Side-chain swaps in a nanobody against a GLPGLI family protein

A lysine near the end of the target chain sits where two nanobody loops meet, offering them both a positive charge and a long hydrocarbon stem. The target is a GLPGLI family protein from an uncultured Chryseobacterium species, possibly a single domain of it. Every structure and every effect on binding described here is computed rather than measured.

Target sequence: MKIVSAWFFIFIMLFIPAQNKAIMEVNYEIKMISDSLNRDKVNIYASTLLCNNVESVYSSREAQAFYKGNSKETIATSAGAIPKYPKSVGSVYKTKENVLVSLPVGKYIFTYEEPKLKWEILNEAKDIKGFKTRLVKTTTDTGDTYFAWFTNDITIPDGPFRFKGLSGLILEVYNKNKTIEIYATDIKKSAELIE

Starting nanobody: QVQLQQSGGGLVQAGGSLRLSCAASGRTDDIDTLGWFRQAPGKEREFVGGILVLFDSTTYADSVRGRFTISRDDAKATVYLQMNSLKPEDTAVYYCATASRLSFGRNPSDYDIWGQGTQVTVSS

Numbering runs sequentially along each chain and follows no antibody scheme. The lysine is target K189, which ends the strand segment D186–K189. Beside it lie the target's hydrophobic I23, M24 and F131, and loops carrying K129, G130 and N152–I156. The nanobody approaches with CDR1 (around positions 29–32), CDR2 (52–58) and CDR3 (99–107). All swaps are in the nanobody, and each mutant is built from and compared with the reference, the best design so far.

1. L102D replaces a CDR3 leucine that packs against target M24, I187 and K188 and forms a main-chain hydrogen bond with I187. The swap is predicted to be severely damaging. No reliable complex emerges, probably because a carboxylate is costly to bury against methionine and isoleucine.

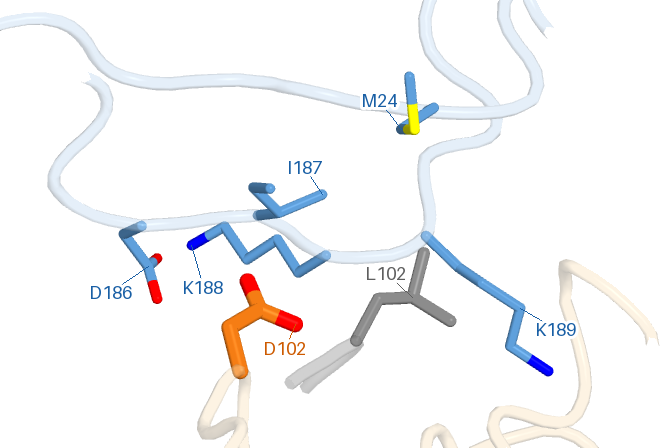
L102D overlaid on the reference pose near target M24 and D186–K189, with the old side chain gray, the new one orange and target residues blue. These views use one predicted model apiece and draw its polar contacts as dashes; the text goes by what most predictions agree on, which may be fewer bonds.

2. R101I changes the neighboring arginine, which only grazes target D186, I187 and K188. Predicted binding is weaker. The isoleucine brushes I187 alone, and nanobody I31 loses its backbone hydrogen bond to target K189. A short, branched side chain may lack the reach to lie along this strand.

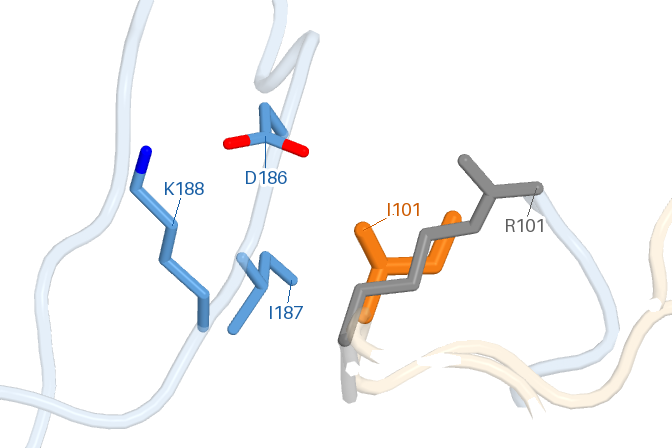
R101I beside target D186, I187 and K188.

3. I31L/D32N/L52W/F104I alters all three loops. The I31 backbone hydrogen-bonds to target K189, and D32 packs and forms a salt bridge with the same lysine. L52 rests on target F131, and F104 on G130, F131 and D153. This mutant ranks far lower and has no trustworthy pose. A lost charge pair or crowding by tryptophan could be responsible, but the effects cannot be separated.

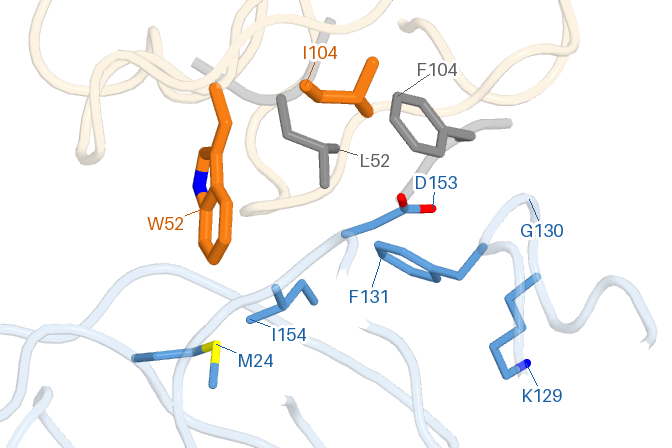
L52W and F104I near target G130, F131, D153 and I154.

4. L54G/R101S/F104L shrinks three side chains. L54 in CDR2 leans on target I23 and K189, R101 skims the D186–K188 stretch, and F104 covers G130, F131 and D153. Together the swaps are predicted to destabilize the complex greatly. The nanobody finds no well-defined position, perhaps because so much packing surface goes at once.

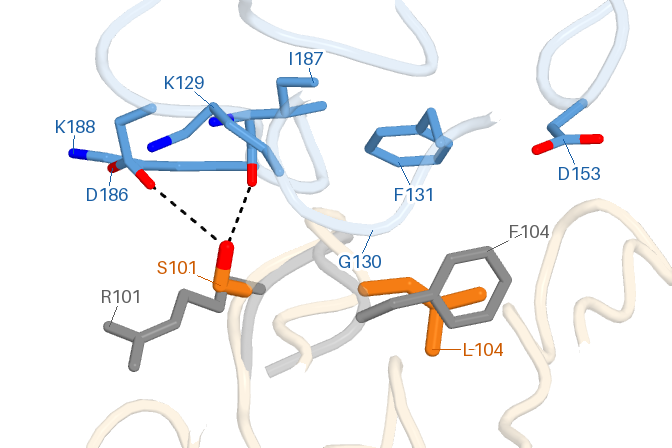
F104L and R101S with target G130, F131, D153 and D186–K188.

5. L52F/F55V/L102M exchanges hydrophobic residues for others of different shape. L52 contacts target F131, F55 lies against M24, I154 and I156, and L102 meets M24, I187 and K188. Predicted binding is much weaker, and the placement is uncertain. Hydrophobicity alone is evidently not enough, although no single swap can be blamed.

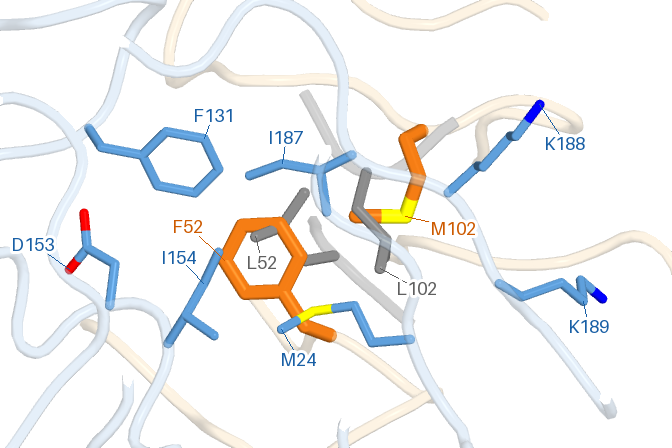
L102M and L52F near target M24, F131, I187 and K188.

6. L102I/S103T/F104L changes consecutive CDR3 residues. L102 packs on target M24, I187 and K188, S103 lightly touches K129 and F131, and F104 lies over G130, F131 and D153. The combination is predicted to be helpful and becomes the reference. I102 keeps the leucine's contacts, including the main-chain bond to I187, and adds F131 and I154, while T103 and L104 retain their predecessors' partners. The I31 hydrogen bond and the L52 packing drop out. A better fit at 102 is a plausible explanation, but the credit belongs to the group.

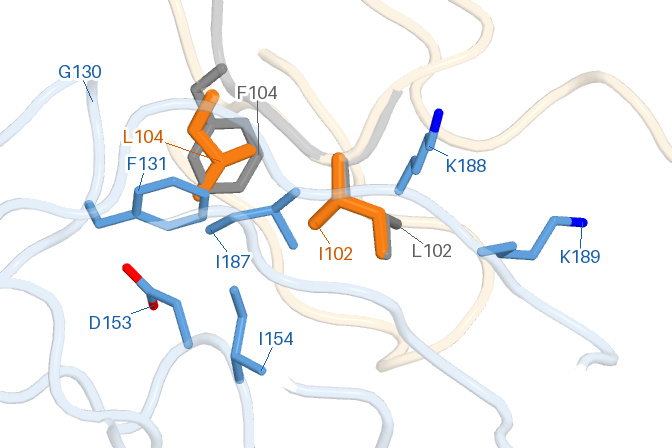
L102I and F104L among target G130, F131, D153, I154, I187 and K188.

7. L54K puts a lysine in place of the leucine that packs on target K189. The prediction is that this is very harmful, with no dependable binding mode. Leucine can rest against the stem of K189 at no electrostatic cost, whereas a second lysine probably brings like charges together.

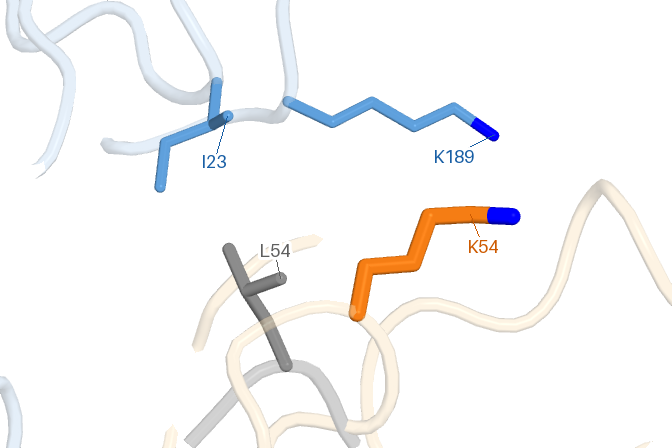
L54K next to target I23 and K189.

8. D32E/S57R/I102W/L104Y enlarges four residues. D32 pairs with target K189, and S57 packs on D153 and hydrogen-bonds to its backbone. I102 nestles among M24, F131, I154, I187 and K188, and L104 meets G130, F131 and D153. The mutant ranks well below the reference and yields no credible complex. Overcrowding is a reasonable guess, particularly with tryptophan in the enclosed position 102.

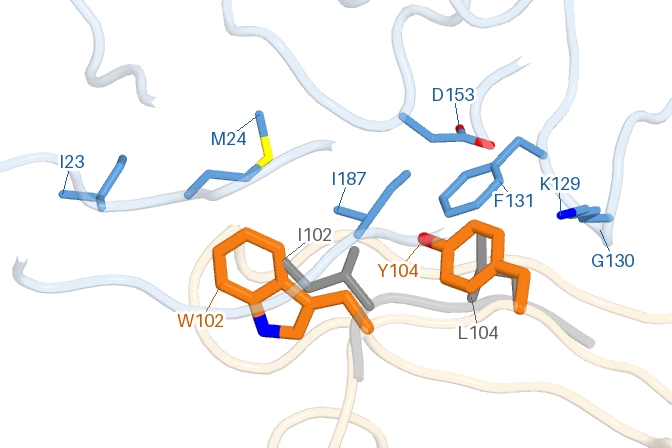
I102W and L104Y near target M24, G130, F131, D153 and I187.

9. D29Q/L54V/R101E/I102M spans the three loops. D29 bonds to target K189 through its backbone, L54 packs on that lysine, R101 grazes D186 and I187, and I102 sits between the strand and M24, F131 and I154. The set is predicted to be highly damaging. Q29 and V54 keep their contacts, and those of I31 and L52 return. M102 gains K189 but loses F131 and I154. E101 forms a salt bridge with target K129 yet lies near the acidic D186, and nanobody R65 approaches target K132. These like-charge pairs and the altered packing may outweigh the new bridge.

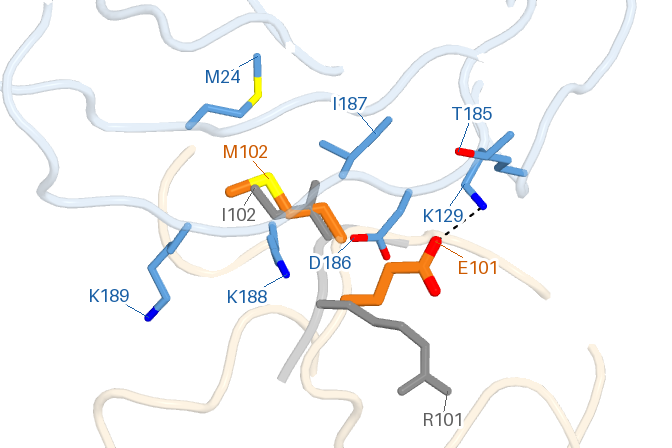
I102M and R101E with target M24, K129 and D186–K189.

10. D29A/F55P/L104V removes bulk from each loop. D29 makes its backbone bond to target K189, F55 covers M24, I154 and I156, and L104 touches G130, F131 and D153. The expected result is a strongly destabilized complex, and no convincing pose is found. Proline removes the aromatic ring and constrains the CDR2 backbone, making it a suspect, though the other swaps may contribute.

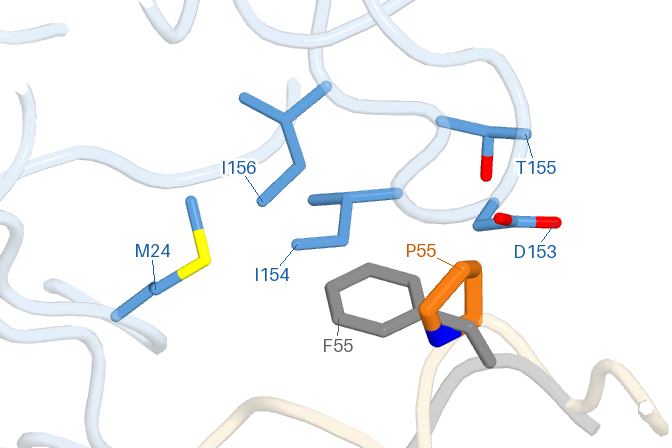
F55P overlaid on the reference pose beside target M24 and D153–I156.

11. L54I/F55L/S57R is confined to CDR2, where L54 contacts target K189, F55 contacts M24, I154 and I156, and S57 bonds to the backbone of D153. Predicted binding falls sharply, and the nanobody cannot be placed with confidence. Leucine may underfill the phenylalanine's space, and arginine, despite the nearby aspartate, may be too large for the serine's.

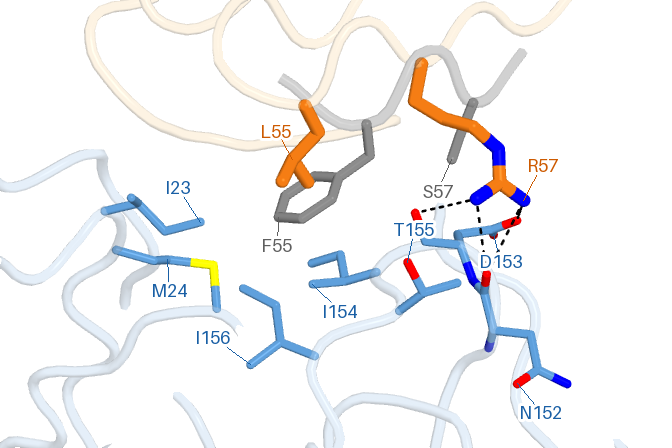
F55L and S57R near target M24 and N152–I156.

12. S100E adds a negative charge at a CDR3 position that has no consistent contact with the target. The swap is predicted to be advantageous and is carried forward. E100 only skims target K188 and K189. Meanwhile I102 trades I154 for K189, and D32 loses its salt bridge. The contacts do not clearly explain the gain, but longer-range attraction to the two lysines could.

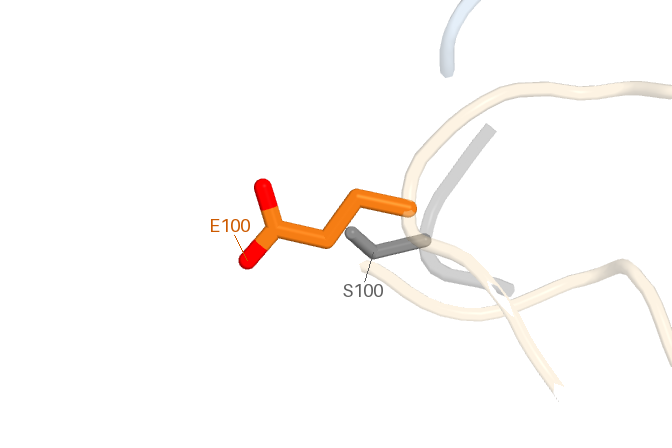
S100E, with no target residue close enough to be drawn.

13. A99T/R101Y/G105Q/N107G reworks more of CDR3. A99 and N107 make no lasting target contact, R101 brushes D186–K188, and G105 lies just within reach of K129 and G130. This mutant ranks higher and takes over as the reference. Y101 now packs on target D186 and K188, Q105 packs on K129, and L54 regains a contact with K189 that had lapsed. T99 and G107 remain clear of the target. Turning glancing contacts into real packing probably helps, although no swap is tested alone.

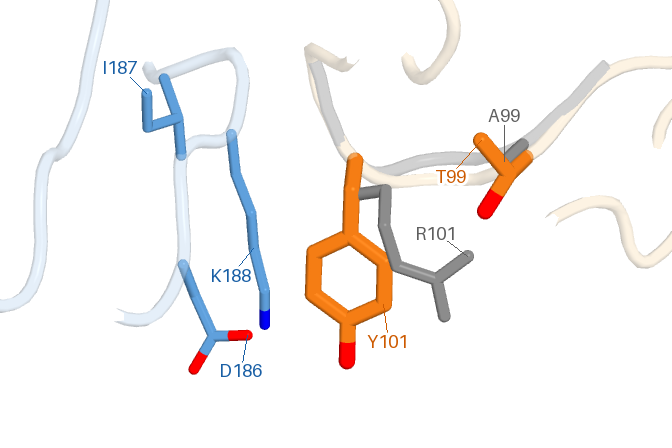
R101Y and A99T near target D186, I187 and K188.

14. Q105D replaces the glutamine that packs on target K129 with a shorter, acidic residue. It is predicted to be harmful. D105 still packs on K129 and adds a main-chain hydrogen bond to it, but forms no salt bridge, while L54 shifts from K189 to I23. The contacts give no clear cause; the charge may cost more to desolvate than it returns.

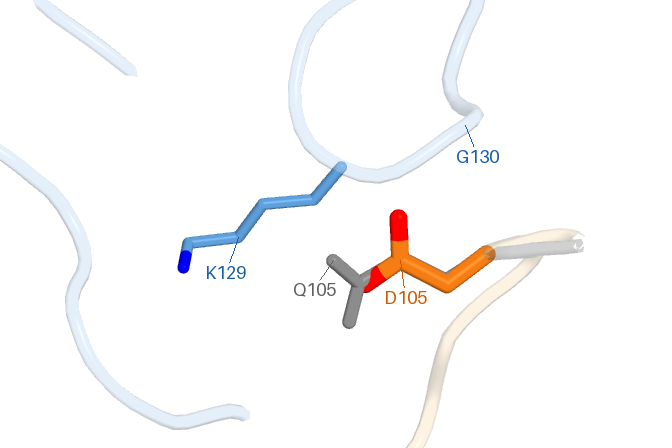
Q105D beside target K129 and G130.

15. F55Y adds a hydroxyl to the ring that sits on target M24, I154 and I156. Predicted binding is far weaker. The tyrosine lies on F131 and D153 instead, and the interface rearranges. Nanobody L52 and S57 gain contacts with target G130 and D32 recovers its salt bridge, but K189 loses the D29 hydrogen bond and the packing of D32 and L54. The hydrophobic patch apparently cannot accommodate the hydroxyl.

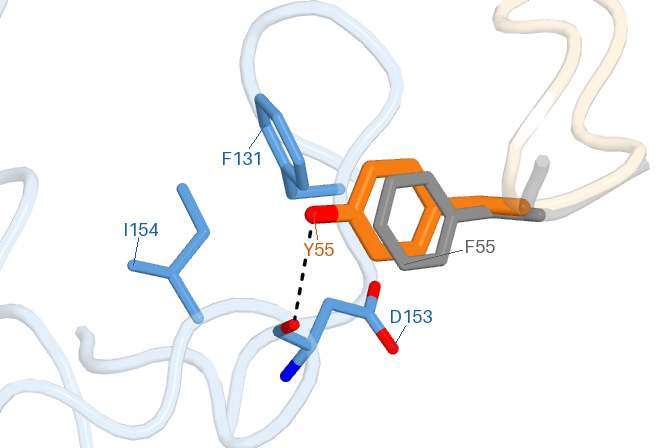
F55Y near target F131, D153 and I154, with the earlier nanobody overlaid on the new pose.

16. D30G/I31M/Y101T/I102V alters CDR1 and CDR3. D30 grazes target K189, to which the I31 backbone is again bonded in this reference. Y101 packs on D186 and K188, and I102 on M24 and I187–K189. The mutant ranks much lower. G30 and M31 only brush K189, and T101 makes faint contact with D186 and I187. V102 keeps its main-chain bond and packs on I187 and K188, but no longer on M24 or K189. Thinner packing along the strand is the likely cost, shared in unknown proportions.

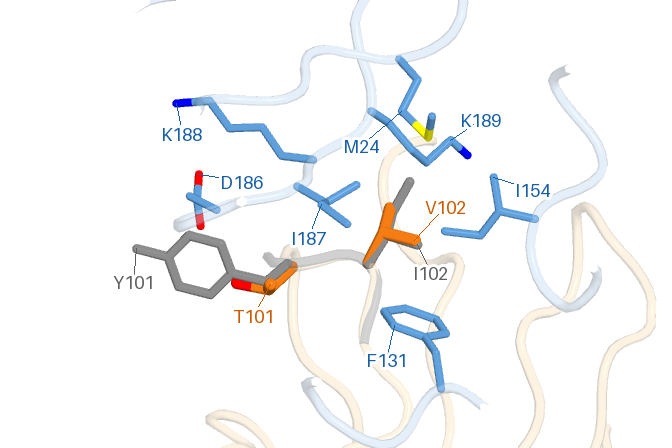
I102V and Y101T with target M24 and D186–K189.

17. I31D places an acid at the CDR1 position whose backbone bonds to target K189. The swap is predicted to destabilize the complex. D31 makes neither that bond nor a salt bridge, and L54 loses K189, though I102 regains I154. Since methionine also lacks the bond, the shape of isoleucine may help position the loop.

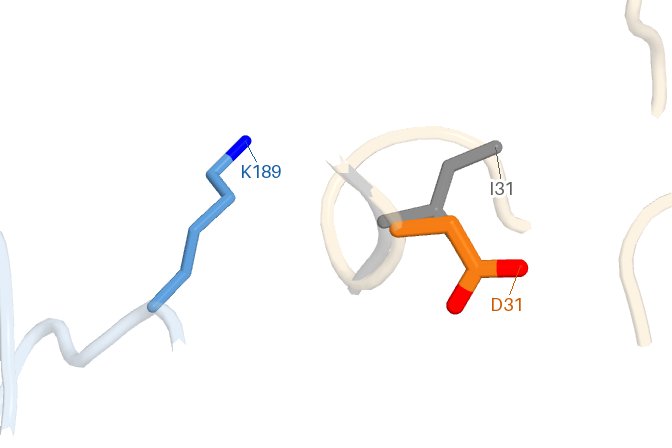
I31D next to target K189.

The best design overall is mutant 13, which ranks far above the start and has a confidently predicted interface. It carries A99T/S100E/R101Y/L102I/S103T/F104L/G105Q/N107G, all in CDR3.

Final nanobody: QVQLQQSGGGLVQAGGSLRLSCAASGRTDDIDTLGWFRQAPGKEREFVGGILVLFDSTTYADSVRGRFTISRDDAKATVYLQMNSLKPEDTAVYYCATTEYITLQRGPSDYDIWGQGTQVTVSS

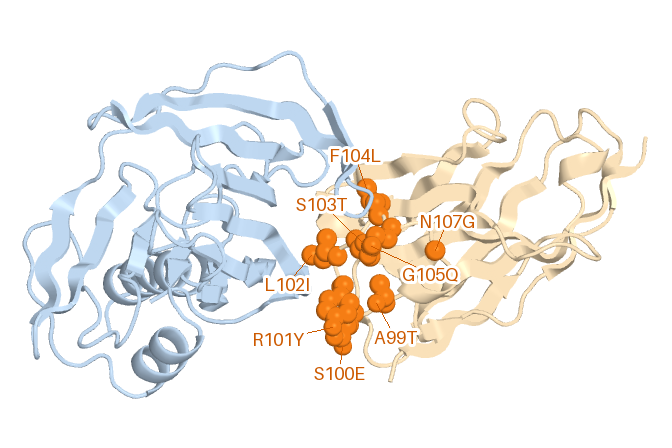
The final complex, with the target pale blue, the nanobody pale orange and side chains that differ from the start as orange spheres.

The predictions favor a binder with closely fitted hydrophobic side chains at the center: phenylalanine at 55 on target M24, I154 and I156, and isoleucine at 102, whose main chain pairs with I187. Target K189 is held by the backbones of D29 and I31 and by packing from D32 and L54, and the final design needs no salt bridge to it. S57 supplies a small hydrogen-bonding group for the backbone of target D153. Around the rim, the predictions favor an acid at 100 near the target's lysine pair and, as parts of combined swaps, tyrosine at 101 along D186 and K188, leucine at 104 over F131, and glutamine at 105 against K129.

The clearest things to avoid are aspartate at 102, lysine at 54 and tyrosine at 55. Isoleucine at 101 and aspartate at 31 or 105 are smaller predicted losses, so a nearby target lysine is not reason enough to add an acid. Combinations that markedly enlarge or shrink the central side chains are also disfavored.